The binder covered a patch of an EthD domain-containing protein from Rhodococcus jostii, formed by a helical stretch and the neighboring strands. The surface mixed alanines, prolines and larger nonpolar side chains with several polar ones.

Target sequence: MYTLMVLYGQPTNPHAFRTYYQDTHLPLARKLPGVRAIRYTVDVAAAEGAAPYGAIFEADFDSAEAMSAALTSPEGAAAQADVPNFATGEVWILHFEPTAT

Starting design, a 76-residue minibinder: SRRMKEFLVRFYSELAAIDSLPEEFRAFLRRAIRRLEEAGDGDVERVTEEIIAEAKREFPKYAQFLVLARELYHLQ

This is the structural model for those sequences.
């Protein structure tokens, strides 16, 4: 199993971000080919003070190759191109093979 | 390498076809495609690094697409 994780920095307008993300962006992300599971939140808490991120997205794939194929597909390009329409903070695109215990 | 060139040209072409992206960035991508096609196969990595550096300066909001594309090539 291989996981894509996207961290979105705190937006300048949290309400507009959440509305657009849930109504427009997430439907595009759901079209990624080969996705086994999606998890997301638009409410991130920190132990102290404000969280550095306003949203987190996770998607599971069978392999790193499956993730690469998804992100280079037309659906993947469309989802990536949509990110500047709502993300005003930094965007971190991370990927890893989870270690299960 | 020739494989990396073909991969990047294909993905840059898909991005350049997206009408919602700024026309100036789409034009930058089309120029980048020509540079990759004209590069010798042994120069592709160097040319890609130059293109990414230019994108970070001229299109900082969109440069991450090119950074990600390079990384995705190495994951396949």
């Amino acid at each position: 199993m291989y996981t894509l994780m996207v961290l979105y920095g705190q937006p300048t307008n949290p309400h507009a971000f959440r509305t657009y993300y849930q109504d427009t962006h997430l439907p595009l992300a759901r079209k990624l080919p080969g996705v086994r599971a999606i998890r997301y939140t638009v409410d991130v808490a920190a132990a102290e003070g404000a969280a550095p991120y306003g949203a987190i997205f996770e998607a599971d794939f069978d392999s790193a190759e499956a993730m690469s194929a998804a992100l280079t597909s037309p659906e993947g390009a469309a989802a990536q191109a949509d990110v500047p329409n709502f993300a005003t903070g930094e965007v971190w695109i991370l990927h890893f093979e989870p270690t299960a215990t | 390498s020739r494989r990396m060139k073909e991969f990047l040209v294909r993905f840059y072409s898909e991005l350049a076809a997206i009408d919602s992206l700024p026309e100036e960035f789409r034009a930058f991508l089309r120029r980048a495609i020509r540079r990759l096609e004209e590069a010798g196969d042994g120069d592709v990595e160097r040319v890609t690094e130059e293109i990414i550096a230019e994108a970070k300066r001229e299109f900082p909001k969109y440069a991450q697409f090119l950074v990600l594309a390079r990384e995705l090539y190495h994951l396949q």

All structures and binding effects here came from computation, not experiment. Replacements were always made in the binder, and each mutant was compared with the reference, meaning the best design so far, initially the starting one.

## Mutant 1: Phe65Gln + Leu75Gly

Both positions lay in the binder's fourth helix. Phe65 rested against the target's Gln80, Ala81 and Pro84, and Leu75 against its Ala64 and His95. The mutant was far inferior by the score. No reliable bound arrangement emerged, perhaps because nonpolar contact was removed at both sites and glycine tends to loosen helices.

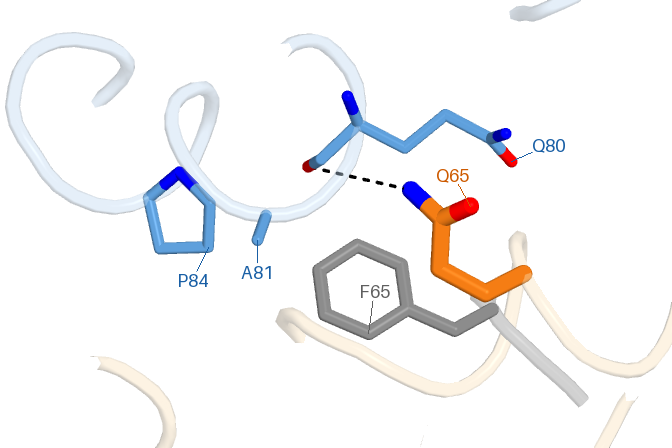
Phe65Gln beside target Gln80, Ala81 and Pro84, with the old side chain gray, the new one orange and target residues blue. Dashes in these pictures mark polar contacts in a single prediction; the description keeps to bonds found in a majority of the models.

## Mutant 2: Lys61Ile + Phe65Gly

The binder's loop residue Lys61 only grazed target Pro84, which Phe65 met along with Gln80 and Ala81. This pair came out behind in the prediction. Ile61 settled against Pro84, but Gly65 kept just a faint touch on Gln80. Losing the entire side chain at 65 probably outweighed the added contact.

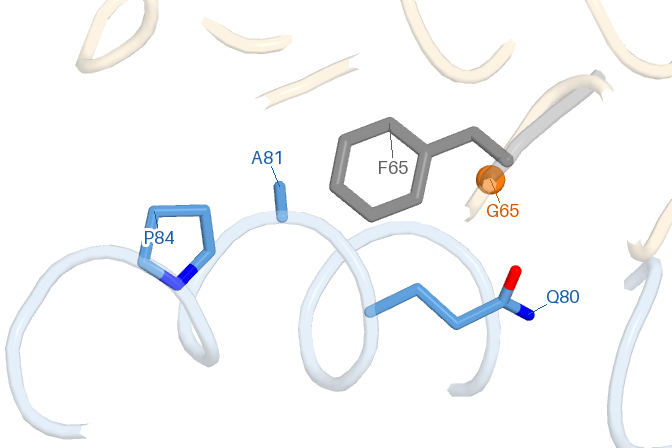
Phe65Gly with target Gln80, Ala81 and Pro84.

## Mutant 3: Phe11Leu + Leu68Asp

Phe11, in the binder's first helix, leaned on target Thr72, while Leu68, in the fourth, met target Ile93. The result was a much poorer predicted binder. Its placement on the target was uncertain. Burying a charged aspartate against isoleucine would be costly, though the smaller residue at 11 may also have contributed.

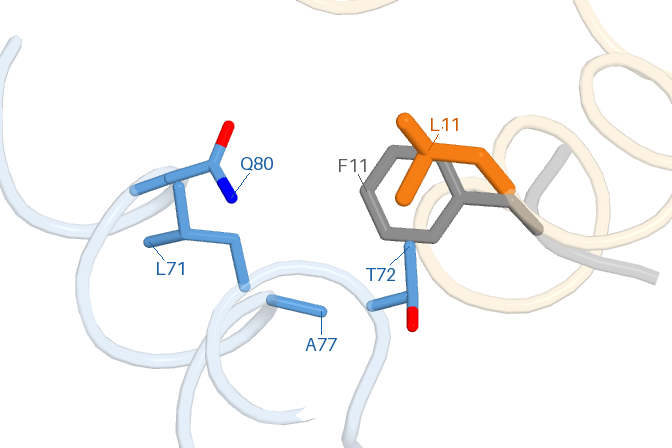
Phe11Leu with target Leu71, Thr72, Ala77 and Gln80.

## Mutant 4: Phe65Trp + Leu72Phe

Phe65 covered the target's Gln80, Ala81 and Pro84. Binder Leu72 lay against target Ser68, Leu71 and Thr72, with a backbone hydrogen bond to that serine. The replacements were predicted to destabilize the complex severely.

Trp65 hydrogen-bonded to the Gln80 backbone and reached target Val83 and Ile93, leaving Ala81 and Pro84. Phe72 added target Met67, and binder Arg10 bonded to the Thr72 backbone. These gains did not explain the result, although the larger rings may have strained the fit.

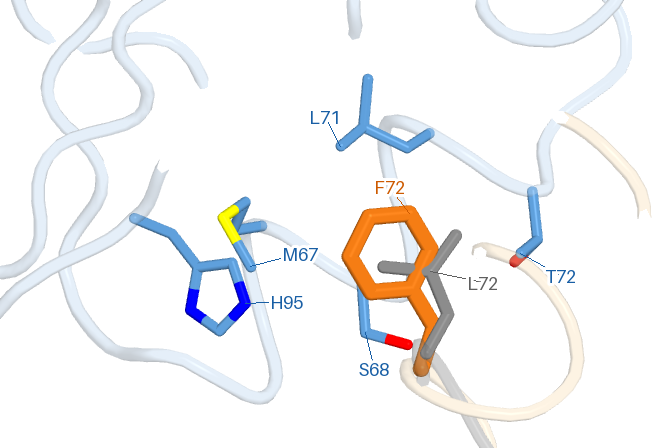
Leu72Phe with target Met67, Ser68, Leu71, Thr72 and His95.

## Mutant 5: Val9Ser + Phe65Met

Val9, in the binder's first helix, had no lasting target contact, whereas Phe65 touched the target's Gln80, Ala81 and Pro84. This mutant came out far ahead in the prediction and became the reference.

Ser9 also stayed clear of the target, and Met65 kept Gln80 and Ala81 but released Pro84. Flexible methionine may have fitted the helix surface more comfortably than a rigid ring, though an indirect effect of Ser9 could not be excluded.

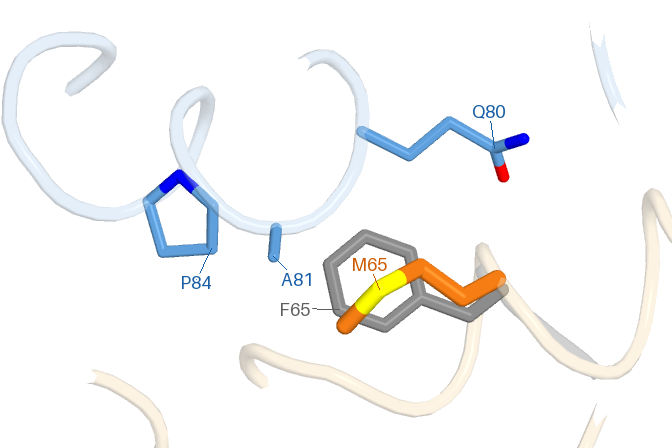
Phe65Met with target Gln80, Ala81 and Pro84.

## Mutant 6: Leu68Ile + Leu72Ser

Binder Leu68 contacted target Ile93, and binder Leu72 spanned target Ser68, Leu71 and Thr72. The pair was predicted to be harmless but no improvement, so the reference stayed.

Ile68 added target Leu71. Ser72 retained only Ser68, without the backbone hydrogen bond, and binder Leu75 lost target His95. Isoleucine may have covered some of the surface that the small serine vacated.

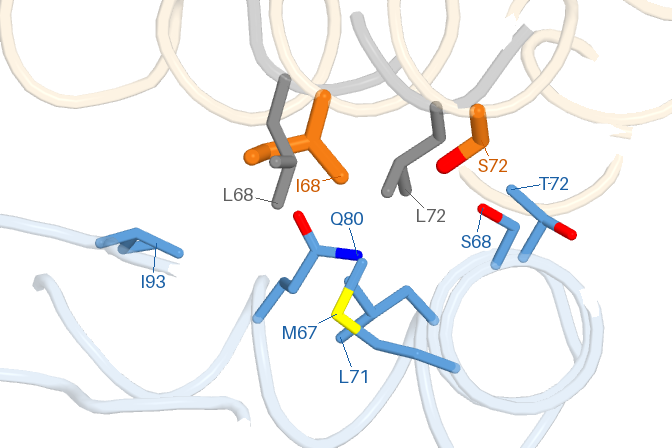
Leu68Ile + Leu72Ser with target Met67, Ser68, Leu71, Thr72, Gln80 and Ile93.

## Mutant 7: Leu15Phe + Leu72Met

Leu15, in the binder's first helix, sat on target Ala77, and Leu72 on target Ser68, Leu71 and Thr72. The score judged this mutant inferior. Phe15 extended to target Gln80 and Met72 to target Met67, but binder Phe11 lost Ala77 and Met65 lost Gln80. The new side chains seemed to gain contact at their neighbors' expense.

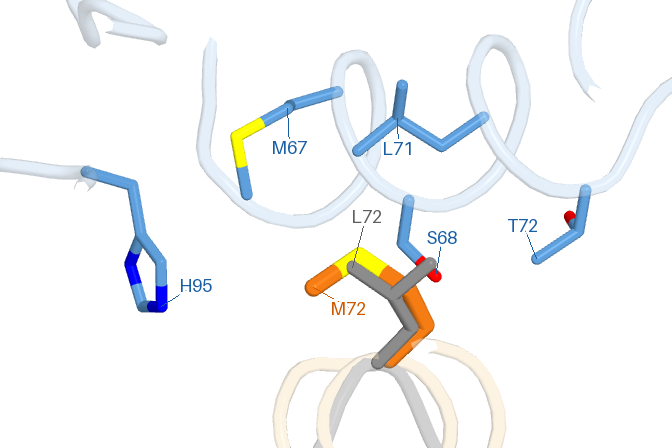
Leu72Met with target Met67, Ser68, Leu71, Thr72 and His95.

## Mutant 8: Phe7Glu + Glu14Asn

Along the binder's first helix, Phe7 touched target Thr72 and Glu14 touched target Pro74. Replacing them was predicted to be harmful. Glu7 made no persistent contact, while Asn14 kept Pro74 and hydrogen-bonded to the Thr72 backbone. Binder Gln76 also reached target Ser68. These additions apparently failed to repay the loss of the aromatic ring.

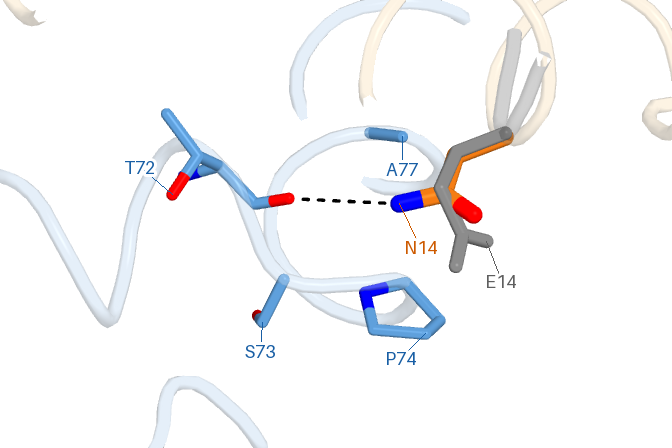
Glu14Asn with target Thr72, Ser73, Pro74 and Ala77.

## Mutant 9: Leu15Lys + Leu75Tyr

In the reference, binder Leu15 met target Ala77 and Leu75 met target His95. The mutant fell far behind in the prediction.

Tyr75 touched the target's Ala64 and His95 and hydrogen-bonded to its Tyr2, but Lys15 disengaged. Binder Phe11 lost target Thr72, and Ile18 lost target Ala77 and Ala81, although binder Ala17, Gln64 and Leu68 found new contacts. This suggested a shifted binder, which either a charge near alanine or the bulky ring could have caused.

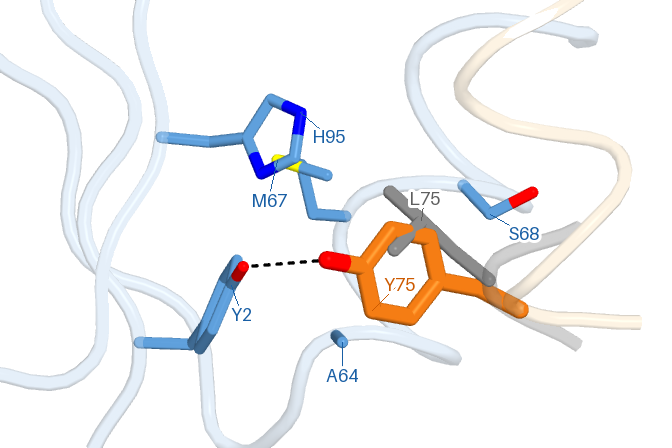
Leu75Tyr with target Tyr2, Ala64, Met67, Ser68 and His95.

## Mutant 10: Phe11Leu + Leu72Tyr

Binder Phe11 bridged target Thr72 and Ala77, while Leu72 adjoined target Ser68, Leu71 and Thr72. By the score, this combination was greatly inferior.

Leu11 lost Ala77, and Tyr72 kept the backbone bond to Ser68 but no longer nestled against it. Binder Gln76 gained a hydrogen bond to that serine, while Glu14 left target Pro74. As in mutant 4, a ring at 72 may have been too bulky, though Leu11 had also appeared in a large setback.

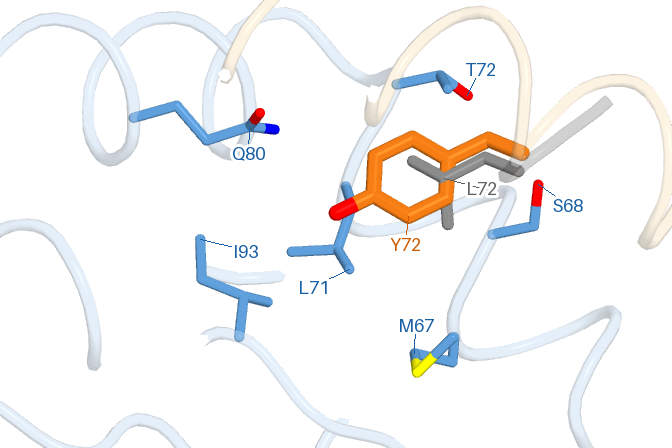
Leu72Tyr with target Met67, Ser68, Leu71, Thr72, Gln80 and Ile93.

## Mutant 11: Phe11Gln + Leu15Tyr

Binder Phe11 and Leu15 shared target Ala77, with Phe11 also on target Thr72. The prediction came out about level, and the reference was retained. Gln11 kept only Thr72, while Tyr15 stayed on Ala77 and hydrogen-bonded to target Gln80. That bond, which phenylalanine could not offer, may have offset the lost contact.

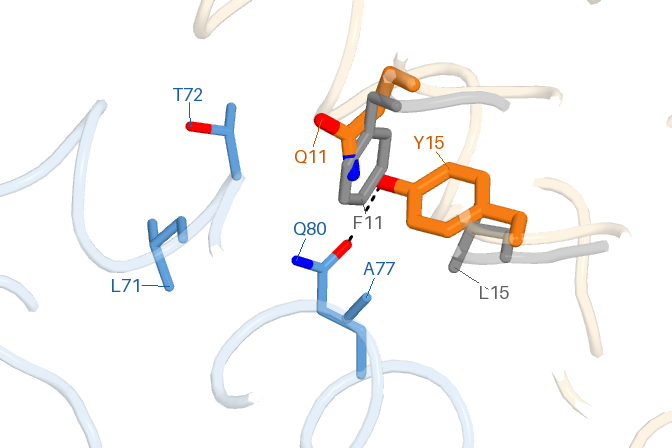
Phe11Gln + Leu15Tyr with target Leu71, Thr72, Ala77 and Gln80.

## Mutant 12: Gln64Phe + Leu68Phe

Binder Gln64 and Leu68, a helical turn apart, both touched target Ile93, and Gln64 hydrogen-bonded to the backbone of target Val91. The mutant was a better predicted binder and took over as the reference, carrying Ser9 and Met65 along.

Phe64 gave up the hydrogen bond but spread across the target's Gln80, Val83, Pro84 and Ile93. Phe68 joined target Leu71 to Ile93, and binder Leu75 regained target Ala64. The rings probably buried more of the nonpolar surface between helix and strand, though their separate shares were unknown.

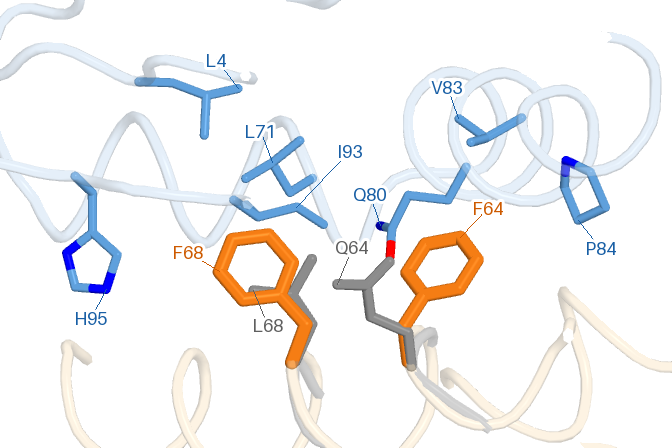
Gln64Phe + Leu68Phe with target Leu4, Leu71, Gln80, Val83, Pro84, Ile93 and His95.

## Mutant 13: Phe68Met + Gln76Arg

Binder Phe68 lay on target Leu71 and Ile93, and the terminal Gln76 hydrogen-bonded to target Ser68. The predicted effect was neutral, leaving the reference in place. Met68 held only Ile93, and Arg76 merely brushed target Glu65 and Ser68. Neither the ring nor the terminal hydrogen bond therefore seemed essential.

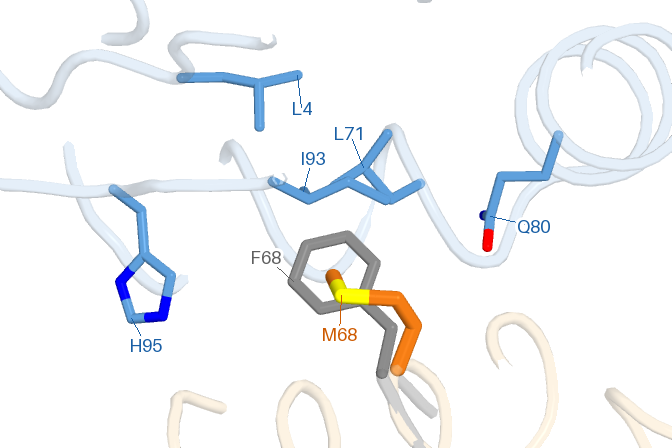
Phe68Met with target Leu4, Leu71, Gln80, Ile93 and His95.

## Mutant 14: Phe11His + Lys61Tyr

Binder Phe11 contacted target Thr72 and Ala77, while Lys61 skimmed target Pro84. These replacements were predicted to destabilize the complex. His11 lost Ala77, and Tyr61 engaged Pro84 no more than lysine had. Unlike in mutant 11, no new bond appeared that might have compensated for the loss.

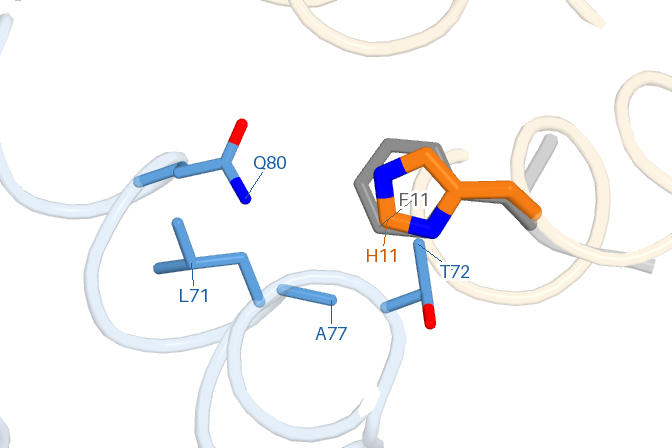
Phe11His with target Leu71, Thr72, Ala77 and Gln80.

## Mutant 15: Glu14His + Leu75Arg

Binder Glu14 rested on target Pro74, and Leu75 on target Ala64 and His95. The score was essentially unchanged, and neither replacement was kept.

His14 added target Ser73. Arg75 left Ala64 but stayed against His95, and its backbone hydrogen-bonded to that of target Glu65. Arginine's flexible carbon chain may have stood in for leucine.

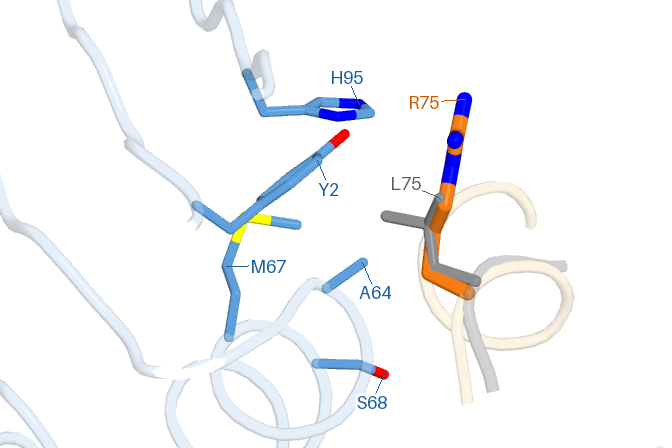
Leu75Arg with target Tyr2, Ala64, Met67, Ser68 and His95.

## Mutant 16: Lys61Val + Tyr62Leu

In the loop before the binder's fourth helix, Tyr62 lay against target Pro84 and Lys61 made glancing contact with it. This was a poorer predicted binder. Both new side chains met Pro84, but binder Phe64 lost it. Reshaping the loop may have unsettled that ring, and aromatic residues often suit proline particularly well.

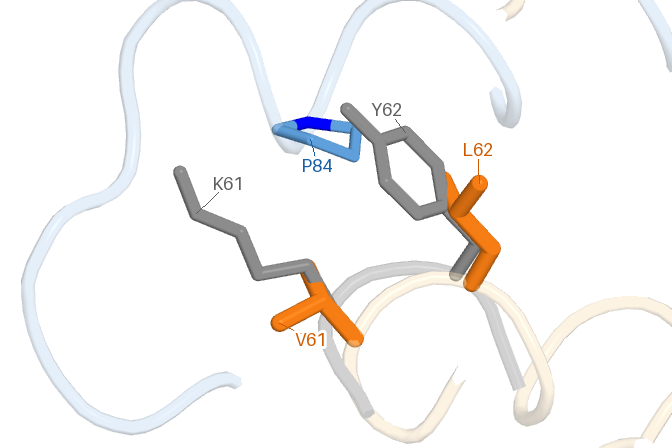
Lys61Val + Tyr62Leu with target Pro84.

## Mutant 17: Ala17Glu + Leu75Arg

Ala17, in the binder's first helix, made no regular target contact, while Leu75 touched target Ala64 and His95. The mutant tied approximately with the reference in the prediction and was set aside. Glu17 remained unengaged, and Arg75 repeated its His95 contact and backbone bond to target Glu65, strengthening the case that arginine was tolerated there.

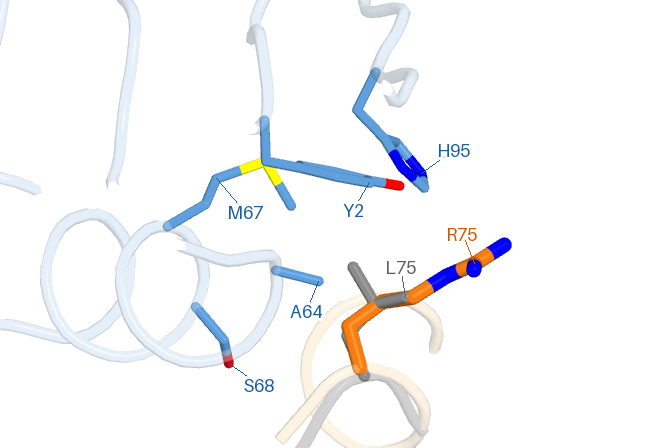
Leu75Arg with target Tyr2, Ala64, Met67, Ser68 and His95.

## Mutant 18: Ile18Phe + Leu75Trp

The binder's loop residue Ile18 covered target Ala77 and Ala81, and Leu75 covered target Ala64 and His95. The pair was predicted to be very harmful.

Both rings preserved those contacts. Phe18 added target Ala78, and Trp75 made a backbone bond to target Glu65, but binder Phe64 lost target Gln80. The contacts hardly explained so large a drop, though rigid bulk at 75 had also accompanied the setback in mutant 9.

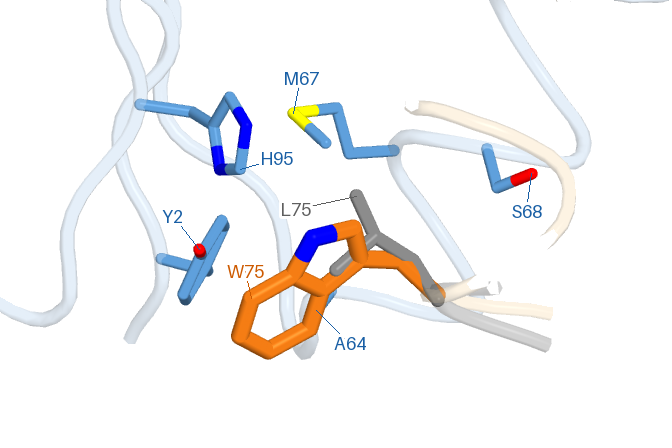
Leu75Trp with target Tyr2, Ala64, Met67, Ser68 and His95.

## Mutant 19: Leu15Phe + Met65Ile

Binder Leu15 touched target Ala77, and Met65 touched target Gln80 and Ala81. The mutant came out behind in the prediction. Phe15 spread over all these target residues, while Ile65 lost steady contact and binder Phe11 again lost Ala77. The ring may have crowded its neighbors, and branched isoleucine probably lacked methionine's reach.

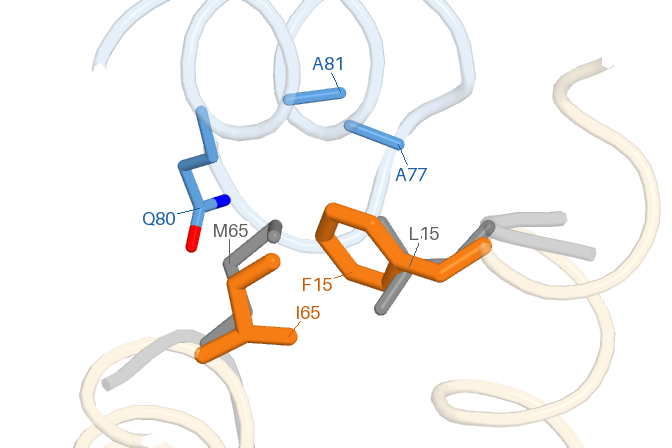
Leu15Phe + Met65Ile with target Ala77, Gln80 and Ala81.

## The final design and what the target favored

Mutant 12 was the best overall, carrying Val9Ser + Gln64Phe + Phe65Met + Leu68Phe. It was a far better predicted binder than the start, with a confidently modelled interface.

Final sequence: SRRMKEFLSRFYSELAAIDSLPEEFRAFLRRAIRRLEEAGDGDVERVTEEIIAEAKREFPKYAFMLVFARELYHLQ

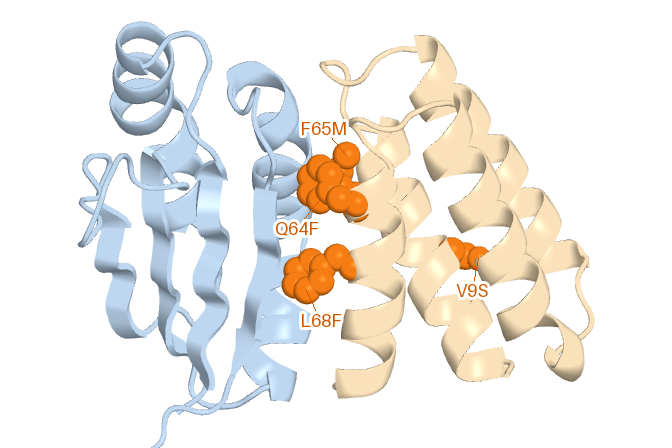
The whole final complex, with the target pale blue, the binder pale orange and side chains differing from the start as orange spheres.

The predictions favored a mostly nonpolar face on the binder's fourth helix. It offered phenylalanine at 64 to the target's Gln80, Val83, Pro84 and Ile93, flexible methionine at 65 to its Gln80 and Ala81, and a hydrophobic residue at 68 to its Ile93. Leucine suited 72, against target Ser68, Leu71 and Thr72, although serine passed alongside Ile68. Leucine or arginine suited 75, beside target His95, to which binder Glu71 kept a hydrogen bond.

Elsewhere, the predictions favored keeping binder Phe7 and Phe11 over target Thr72, Leu15 and Ile18 over target Ala77, and Tyr62 against target Pro84. Gln11 with Tyr15 was a comparable alternative.

Because replacements came in pairs, the warnings were tentative. The predictions went against mutants with rings at binder positions 18, 72 or 75, glycine at 65 or 75, charge at 7, 15 or 68, phenylalanine at 15, leucine or histidine at 11, or any tested substitute for Lys61. Extra contacts alone were a poor guide, and the predictions generally favored side chains that covered the target without displacing their neighbors.